# Nanobody substitutions against a Dyella DUF2489 protein

The target was a DUF2489 domain-containing protein from Dyella, possibly one domain of a longer chain.

Target sequence: MSGYANSIVLQHLEQALRDLLSGRGSLTEGVRDVVQWARSNHGLDDEHFRIFVGVDSDTDRFPLGAVREKWSEGALREVDAERLVAENHYRELVMDSSRSLLEAVVAIRPKATYTDPRLG

Starting nanobody: QVQLVESGGGLVQAGGSLRLSCAASGFTFYGFFRYWYRQAPGKEREWVAAIYLRGPRTEYADSVKGRFTISRDNAKNTVYLQMNSLKPEDTAVYYCYVFYGSEYWGQGTQVTVSA

Computed backbone of the complex, before any changes:
Amino acid sequence: MSGYANSIVLQHLEQALRDLLSGRGSLTEGVRDVVQWARSNHGLDDEHFRIFVGVDSDTDRFPLGAVREKWSEGALREVDAERLVAENHYRELVMDSSRSLLEAVVAIRPKATYTDPRLG
Amino acid sequence: QVQLVESGGGLVQAGGSLRLSCAASGFTFYGFFRYWYRQAPGKEREWVAAIYLRGPRTEYADSVKGRFTISRDNAKNTVYLQMNSLKPEDTAVYYCYVFYGSEYWGQGTQVTVSA
Repeated sequence: MSGYANSIVLQHLEQALRDLLSGRGSLTEGVRDVVQWARSNHGLDDEHFRIFVGVDSDTDRFPLGAVREKWSEGALREVDAERLVAENHYRELVMDSSRSLLEAVVAIRPKATYTDPRLG
Repeated sequence: QVQLVESGGGLVQAGGSLRLSCAASGFTFYGFFRYWYRQAPGKEREWVAAIYLRGPRTEYADSVKGRFTISRDNAKNTVYLQMNSLKPEDTAVYYCYVFYGSEYWGQGTQVTVSA
């Protein structure tokens, strides 16, 4: 049943959600990671991602990772301050949505982890 | 205190048009995403349309693409849903949604499309 839901997509989605819930990395990074997988073959109702898409729309202007090297220190200080305000604003909503989505992922992951018989 | 009030619903024949409004009060209206949902009798509430912070970015459920248009007027703190080429299956109570510290839903406005 390899076409049901991609087990690798669900593995990455689960990891992104657990990172969010544990506070690893920024809320902005975590939401962006979740949204990135929303367009993949995950086998879940798209409504699970609705809040993440909305929050990402407000935070996708914030530079993360290597893109930050293209910004001046002064610009980074200003935009990071804005990012922290936005993150505080959305934190509870994102955490609640993450718990709900993680429950859904865990509920279907055993069925989506059909193993290649050659791998065991 | 944040309040959302939908209006503009009513009875219309198939093929007709309606324009829904969602007026917000209790916060400065800008920069927040807004959603329209609908709920038909006996069905779960379903997402219909979104307008995002960086307008004019919008998204639509497949069932309404090309027929519905979401827009906003920040000066009036109002989001609109222009519904054209209405079908009986569009019959539902329509709700607007915003997050501003908490989740807020309007009370809903009934849209009824007769064959």

The site was mostly helical, spanning target residues Glu47 to Asp58 and His89 to Leu93, with Arg39, Asp60 and Arg61 in loops. Numbering runs sequentially along each chain, without an antibody scheme. Every structure and binding outcome here came from computation, not experiment. Each mutant was compared with the parent sequence, meaning the best design up to that point.

## F33V and F99Y

With F33V and F99Y made, the binder was predicted to bind far worse. In the parent sequence, CDR1 Phe33 rested on target Gly54, Val55 and Tyr90, and CDR3 Phe99 on target His89, Tyr90 and Leu93. The mutant had no reliable pose. Valine may have been too short to cover the surface at target Gly54, although the added hydroxyl at 99 could also have contributed.

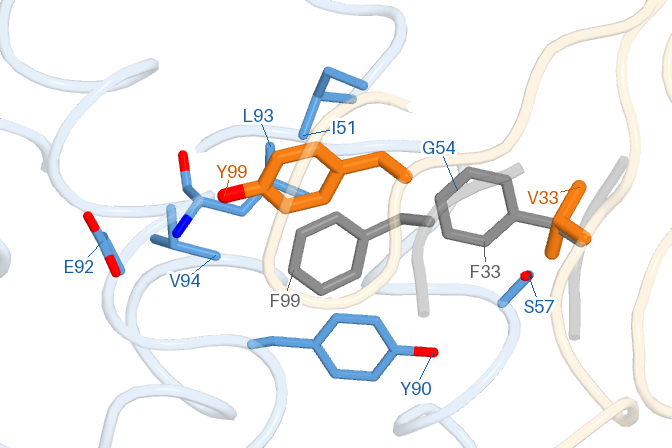
F33V and F99Y overlaid on the parent pose near target Gly54, Tyr90 and Leu93, with old side chains gray, new ones orange and target residues blue. Dashes in these pictures mark polar contacts in a single prediction; the text follows the consensus of the predictions, so the two can differ.

## F32N and Y52W

The F32N/Y52W mutant came out as likely far looser than the parent sequence. CDR1 Phe32 had lain against target His89, and CDR2 Tyr52 against target Val53 and Ser57. No dependable complex emerged. Losing one ring or enlarging the other could each have spoiled the fit.

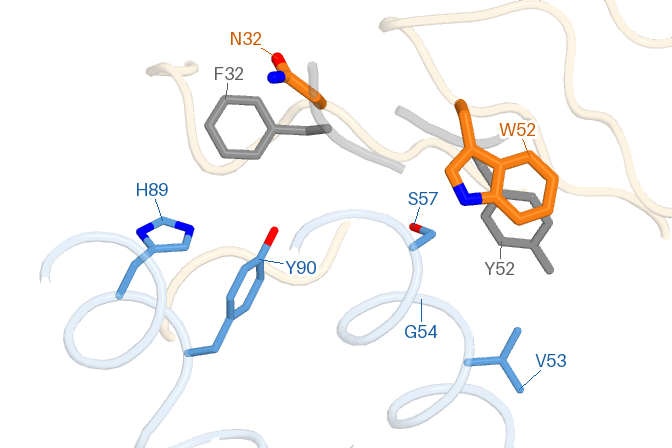
F32N and Y52W overlaid on the parent pose near target Val53, Ser57 and His89.

## G101Y and E103W

Set against the parent sequence, G101Y with E103W gave much weaker predicted binding. In CDR3, Gly101 had only grazed target His89, while Glu103 leaned on target Leu93. The mutant could not be placed with confidence, perhaps because two large rings crowded this edge or the loop needed glycine's flexibility.

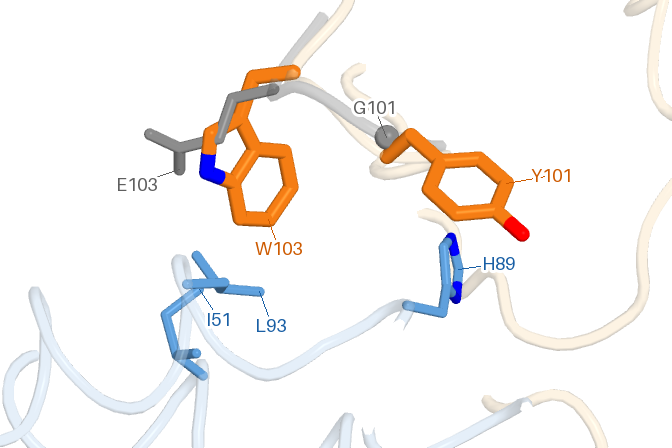
G101Y and E103W with target Ile51, His89 and Leu93.

## F32Y and Y52E

Grafting F32Y and Y52E onto the parent sequence greatly loosened its predicted grip, and the pose became uncertain. Binder residue 32 kept the ring that had met target His89. Residue 52 exchanged its ring on target Val53 and Ser57 for a carboxylate near an acidic stretch, making it the likelier liability.

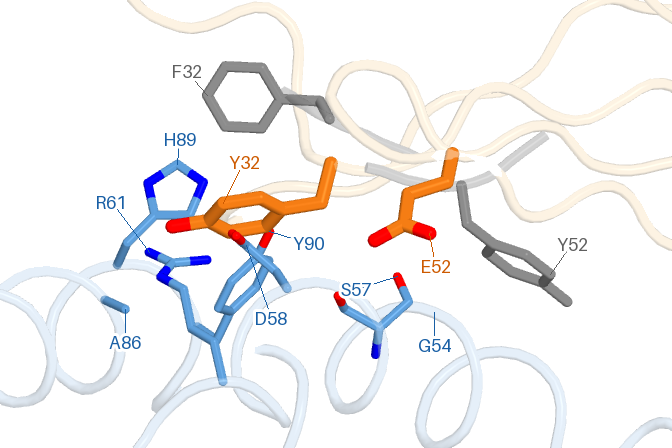
F32Y and Y52E overlaid on the parent pose near target Ser57, Asp58 and His89.

## G31S and F99Y

The complex bearing G31S and F99Y was predicted to be tighter. Binder Tyr99 kept the packing on target His89, Tyr90 and Leu93 and added a hydrogen bond to the His89 backbone. CDR1 Ser31 made no lasting contact, whereas glycine had brushed target Asp58. Binder Phe32 moved from target His89 to Asp58, which also gained a salt bridge from binder Arg54.

The new hydrogen bond was a plausible benefit, though neither substitution was tested alone. Both were carried forward, and tyrosine's acceptance here pointed to F33V as the earlier problem.

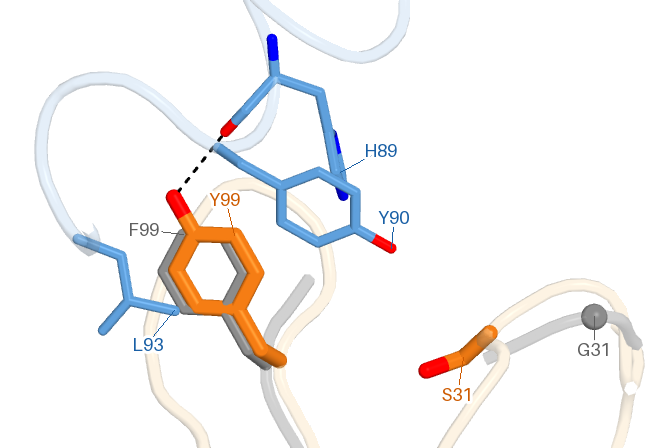
G31S and F99Y with target His89, Tyr90 and Leu93.

## F32Y and E103Q

Once F32Y and E103Q were added, the binder was expected to bind better. Binder Tyr32 lay against target His89, where Phe32 had been on Asp58, and binder Arg54 switched its salt bridge from target Asp58 to Asp60. Binder Gln103 touched target Leu93 as glutamate had, and a neutral amide may have suited that hydrophobic neighbor better. Both substitutions entered the parent sequence, their separate effects unresolved.

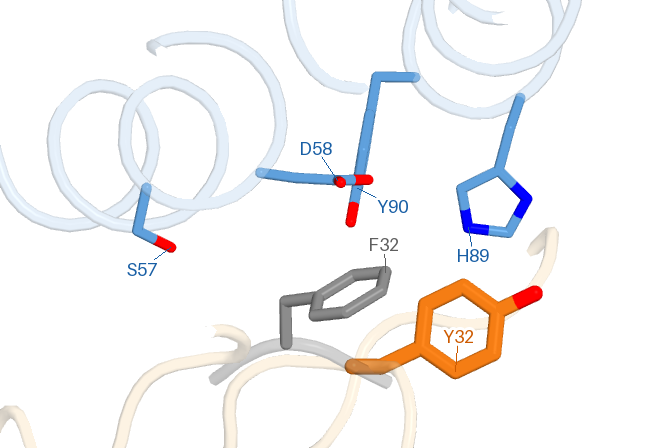
F32Y with target Ser57, Asp58, His89 and Tyr90.

## F33Q and L53N

F33Q with L53N registered as likely far looser than the parent sequence, and no trustworthy pose was found. CDR2 Leu53 had scarcely reached target Asp58, whereas binder Phe33 covered target Gly54, Val55 and Tyr90. Putting a polar amide on that largely nonpolar patch seemed the greater cost.

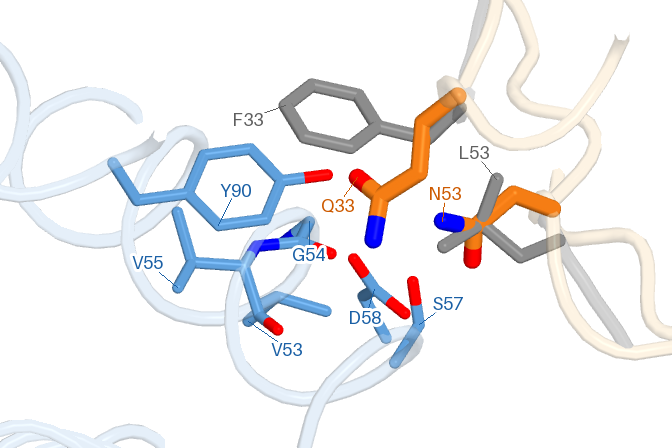
F33Q and L53N overlaid on the parent pose near target Gly54, Val55, Asp58 and Tyr90.

## R57L and Y97Q

Relative to the parent sequence, the R57L/Y97Q mutant bound more weakly in the model. CDR2 Arg57 had formed a salt bridge with target Asp60, and CDR3 Tyr97 had covered target Ile51. Neither replacement held a steady contact.

The pose shifted: binder Tyr99 left target His89 and Tyr90 for Ile51, binder Tyr32 traded His89 for a hydrogen bond from its backbone to target Asp58, and binder Phe33 also reached Asp58. These contacts apparently did not make up for the losses.

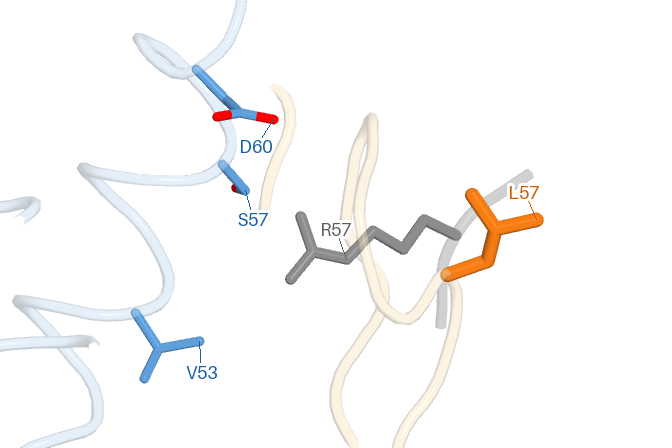
R57L with target Val53, Ser57 and Asp60.

## L53R and R54P

Introducing L53R and R54P left the predicted grip about unchanged. CDR2 Arg54 had bridged to target Asp60 while packing against the like-charged target Arg61. Pro54 lost both contacts, but binder Arg53 took up a place against Arg61. Keeping an arginine in this part of the loop may have compensated, though the contacts did not clearly explain the tie. The parent sequence was retained.

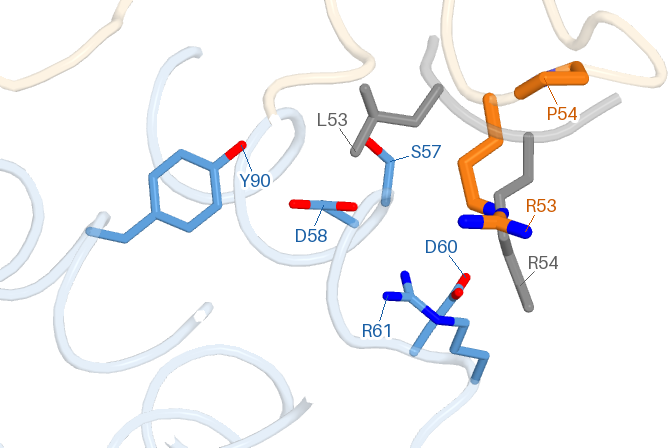
L53R and R54P with target Asp58, Asp60 and Arg61.

## Y32V and R54W

The complex carrying Y32V and R54W was modelled as far looser. Binder Val32 only skimmed target Asp58, His89 and Tyr90, where tyrosine had sat against His89. Binder Trp54 lay on target Asp58 and Arg61 but could not form the Asp60 salt bridge. Reduced packing and lost charge pairing could both have mattered.

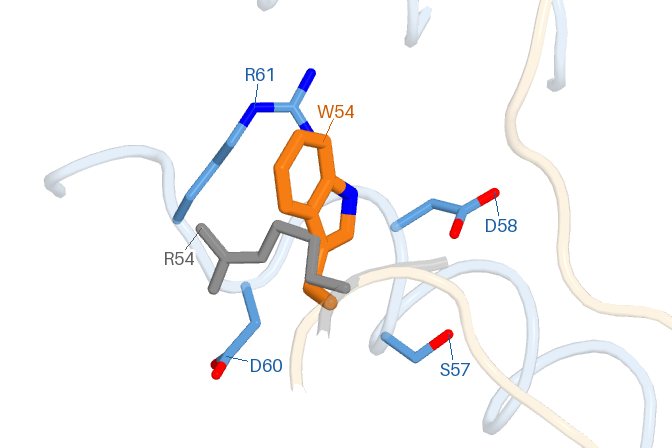
R54W with target Ser57, Asp58, Asp60 and Arg61.

## F33Y and L53I

When F33Y and L53I were made, predicted binding fell sharply and the pose became unreliable. Both were conservative, and binder Leu53 had hardly touched target Asp58. The space around binder Phe33, against target Gly54, Val55 and Tyr90, may have had no room for a hydroxyl, although a branched isoleucine could also have disturbed CDR2.

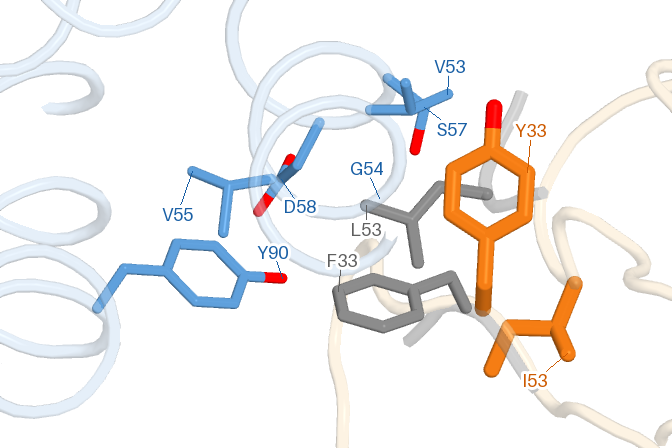
F33Y and L53I overlaid on the parent pose near target Gly54, Val55, Asp58 and Tyr90.

## F29G and L53S

The F29G/L53S mutant emerged as likely tighter than the parent sequence. In place of leucine's glancing contact, binder Ser53 packed on target Asp58 and hydrogen-bonded to target Ser57 through both backbone and side chain. A small hydroxyl seemed well matched to this polar spot. CDR1 residue 29 had no steady target contact before or after, though an indirect effect remained possible. Both substitutions were kept.

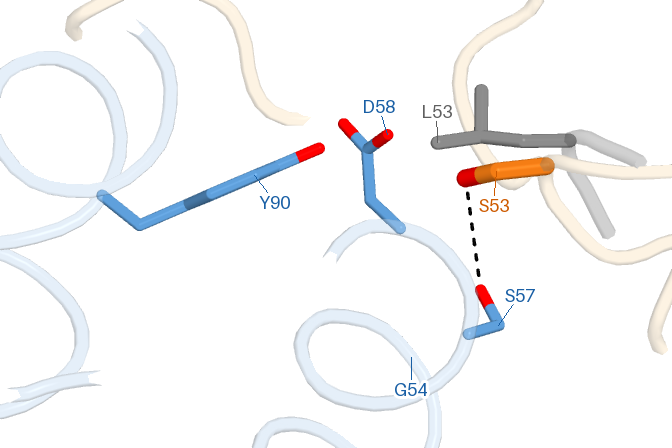
L53S with target Gly54, Ser57, Asp58 and Tyr90.

## Y35K and Y99F

Compared with the parent sequence, Y35K with Y99F gave far weaker computed binding and no credible pose. CDR1 Tyr35 had packed on target Arg50 and hydrogen-bonded to the backbones of Arg50 and Gly54. Lysine removed that ring and brought a positive charge beside the arginine. This seemed the larger insult, since phenylalanine at binder position 99 had packed on target His89, Tyr90 and Leu93 in the starting design.

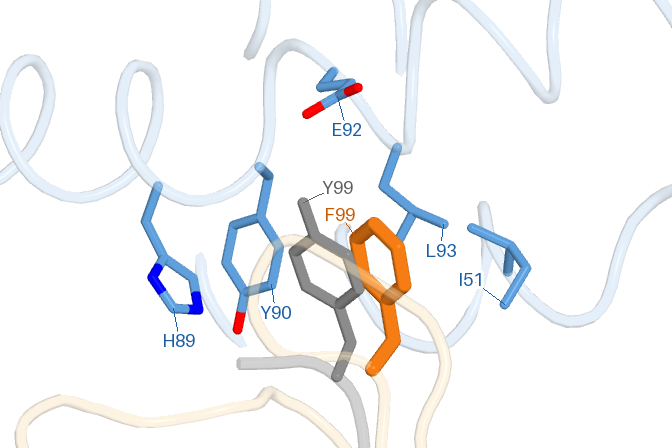
Y99F overlaid on the parent pose near target His89, Tyr90 and Leu93.

## R54T and Q103Y

Placing R54T and Q103Y in the parent sequence greatly weakened its predicted hold. Binder Thr54 gained a hydrogen bond to the target Ser57 backbone but gave up target Asp60 and Arg61, and binder Ser53 stopped packing on target Asp58. Binder Tyr103 still touched target Leu93. Unlike the proline mutant, this one had no replacement arginine at 53, which may have mattered, as may the bulk at 103.

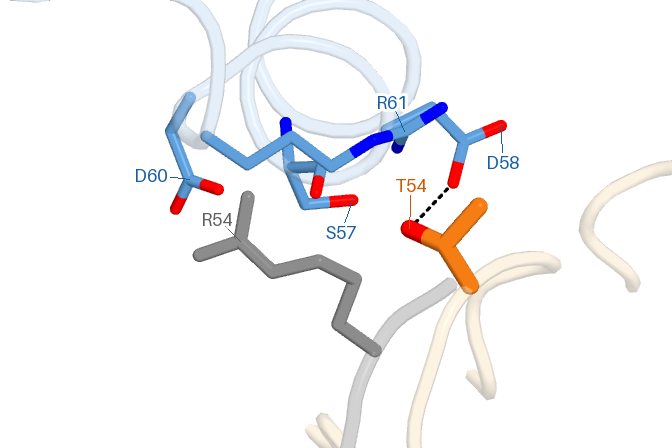
R54T with target Ser57, Asp58, Asp60 and Arg61.

## Y99M and G101M

The complex with Y99M and G101M was expected to be much looser. Binder Met99 kept target Tyr90 and Leu93 but no longer packed on His89. Binder Met101 did, where glycine had just grazed target His89 and Glu92. Both methionines hydrogen-bonded to His89 through their backbones, and binder Ser53 moved a hydrogen bond from target Ser57 to Asp58. These contacts did not account for so large a drop; the lost ring or glycine might have.

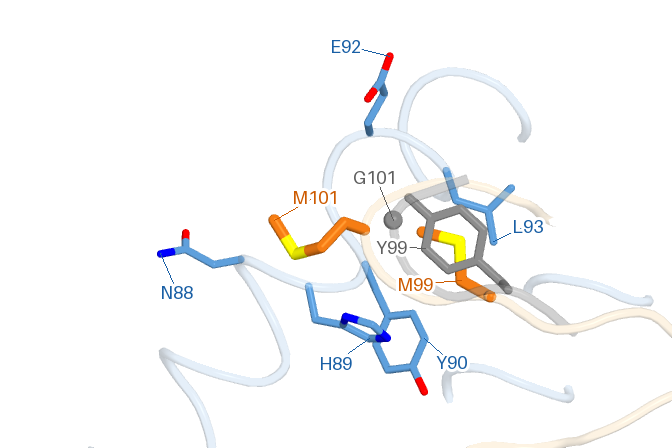
Y99M and G101M with target His89, Tyr90, Glu92 and Leu93.

## R57L and Y99T

With R57L and Y99T in place, the binder was predicted to bind far worse, and its position was uncertain. Leucine could not replace binder Arg57's salt bridge to target Asp60, and threonine was probably too short to span target His89, Tyr90 and Leu93 as binder Tyr99 had.

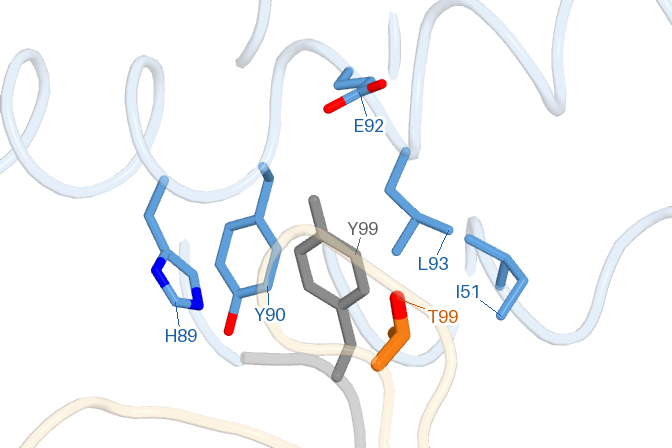
Y99T overlaid on the parent pose near target His89, Tyr90 and Leu93.

## Y52L and R54Q

Y52L with R54Q was judged likely far looser than the parent sequence, with no convincing pose. Binder Tyr52 had lain across target Val53, Gly54 and Ser57, and binder Arg54 had paired with target Asp60. Leucine lacked the flat face and glutamine the charge, so either could have been responsible.

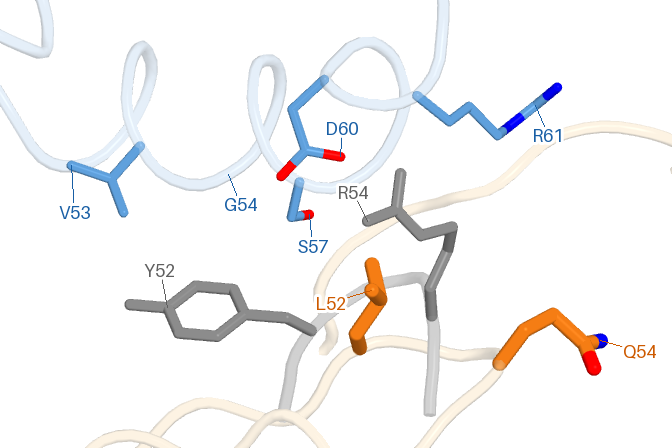
Y52L and R54Q overlaid on the parent pose near target Val53, Gly54, Ser57 and Asp60.

## What the predictions favored

The best design carried F29G, G31S, F32Y, L53S, F99Y and E103Q. It was predicted to bind far better than the start, with a confidently modelled interface.

Final nanobody: QVQLVESGGGLVQAGGSLRLSCAASGFTGYSYFRYWYRQAPGKEREWVAAIYSRGPRTEYADSVKGRFTISRDNAKNTVYLQMNSLKPEDTAVYYCYVYYGSQYWGQGTQVTVSA

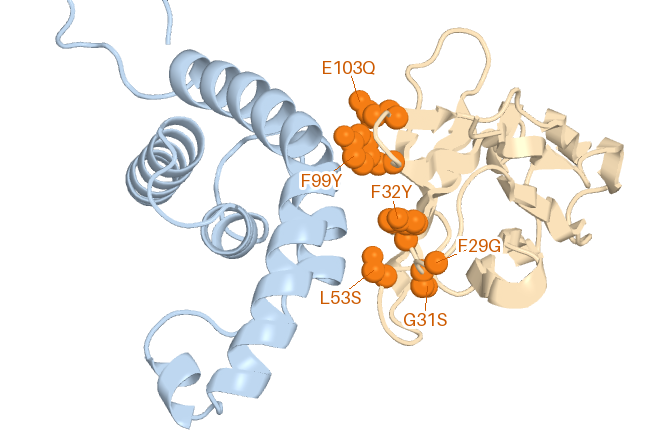
The final complex, with the target pale blue, the binder pale orange and side chains that differ from the start as orange spheres.

Because substitutions came in pairs, each preference was an inference. The predictions favored aromatic rings along the target helices: binder Phe33 on Gly54, Val55 and Tyr90, Tyr35 on Arg50, Tyr52 on Val53 to Ser57, and Tyr97 on Ile51. Binder Tyr99 spanned target His89, Tyr90 and Leu93, though its hydrogen bond did not persist, and binder Tyr32 and Tyr100 also met His89. Framework Tyr37 and Trp47, never varied, engaged target Glu47 and Arg50 respectively.

At the polar edge, the models favored a small hydrogen-bonding serine at binder position 53 for target Ser57, and arginines at 54 and 57 for target Asp60. Binder Glu59 paired with target Arg39, and neutral Gln103 sat on target Leu93.

The changes to avoid, by these predictions, were any replacement of binder Phe33 or Tyr52, loss of the ring at 32, 35, 97 or 99, bulk at 101, large rings at 103, and removal of a CDR2 arginine without another nearby to take its place.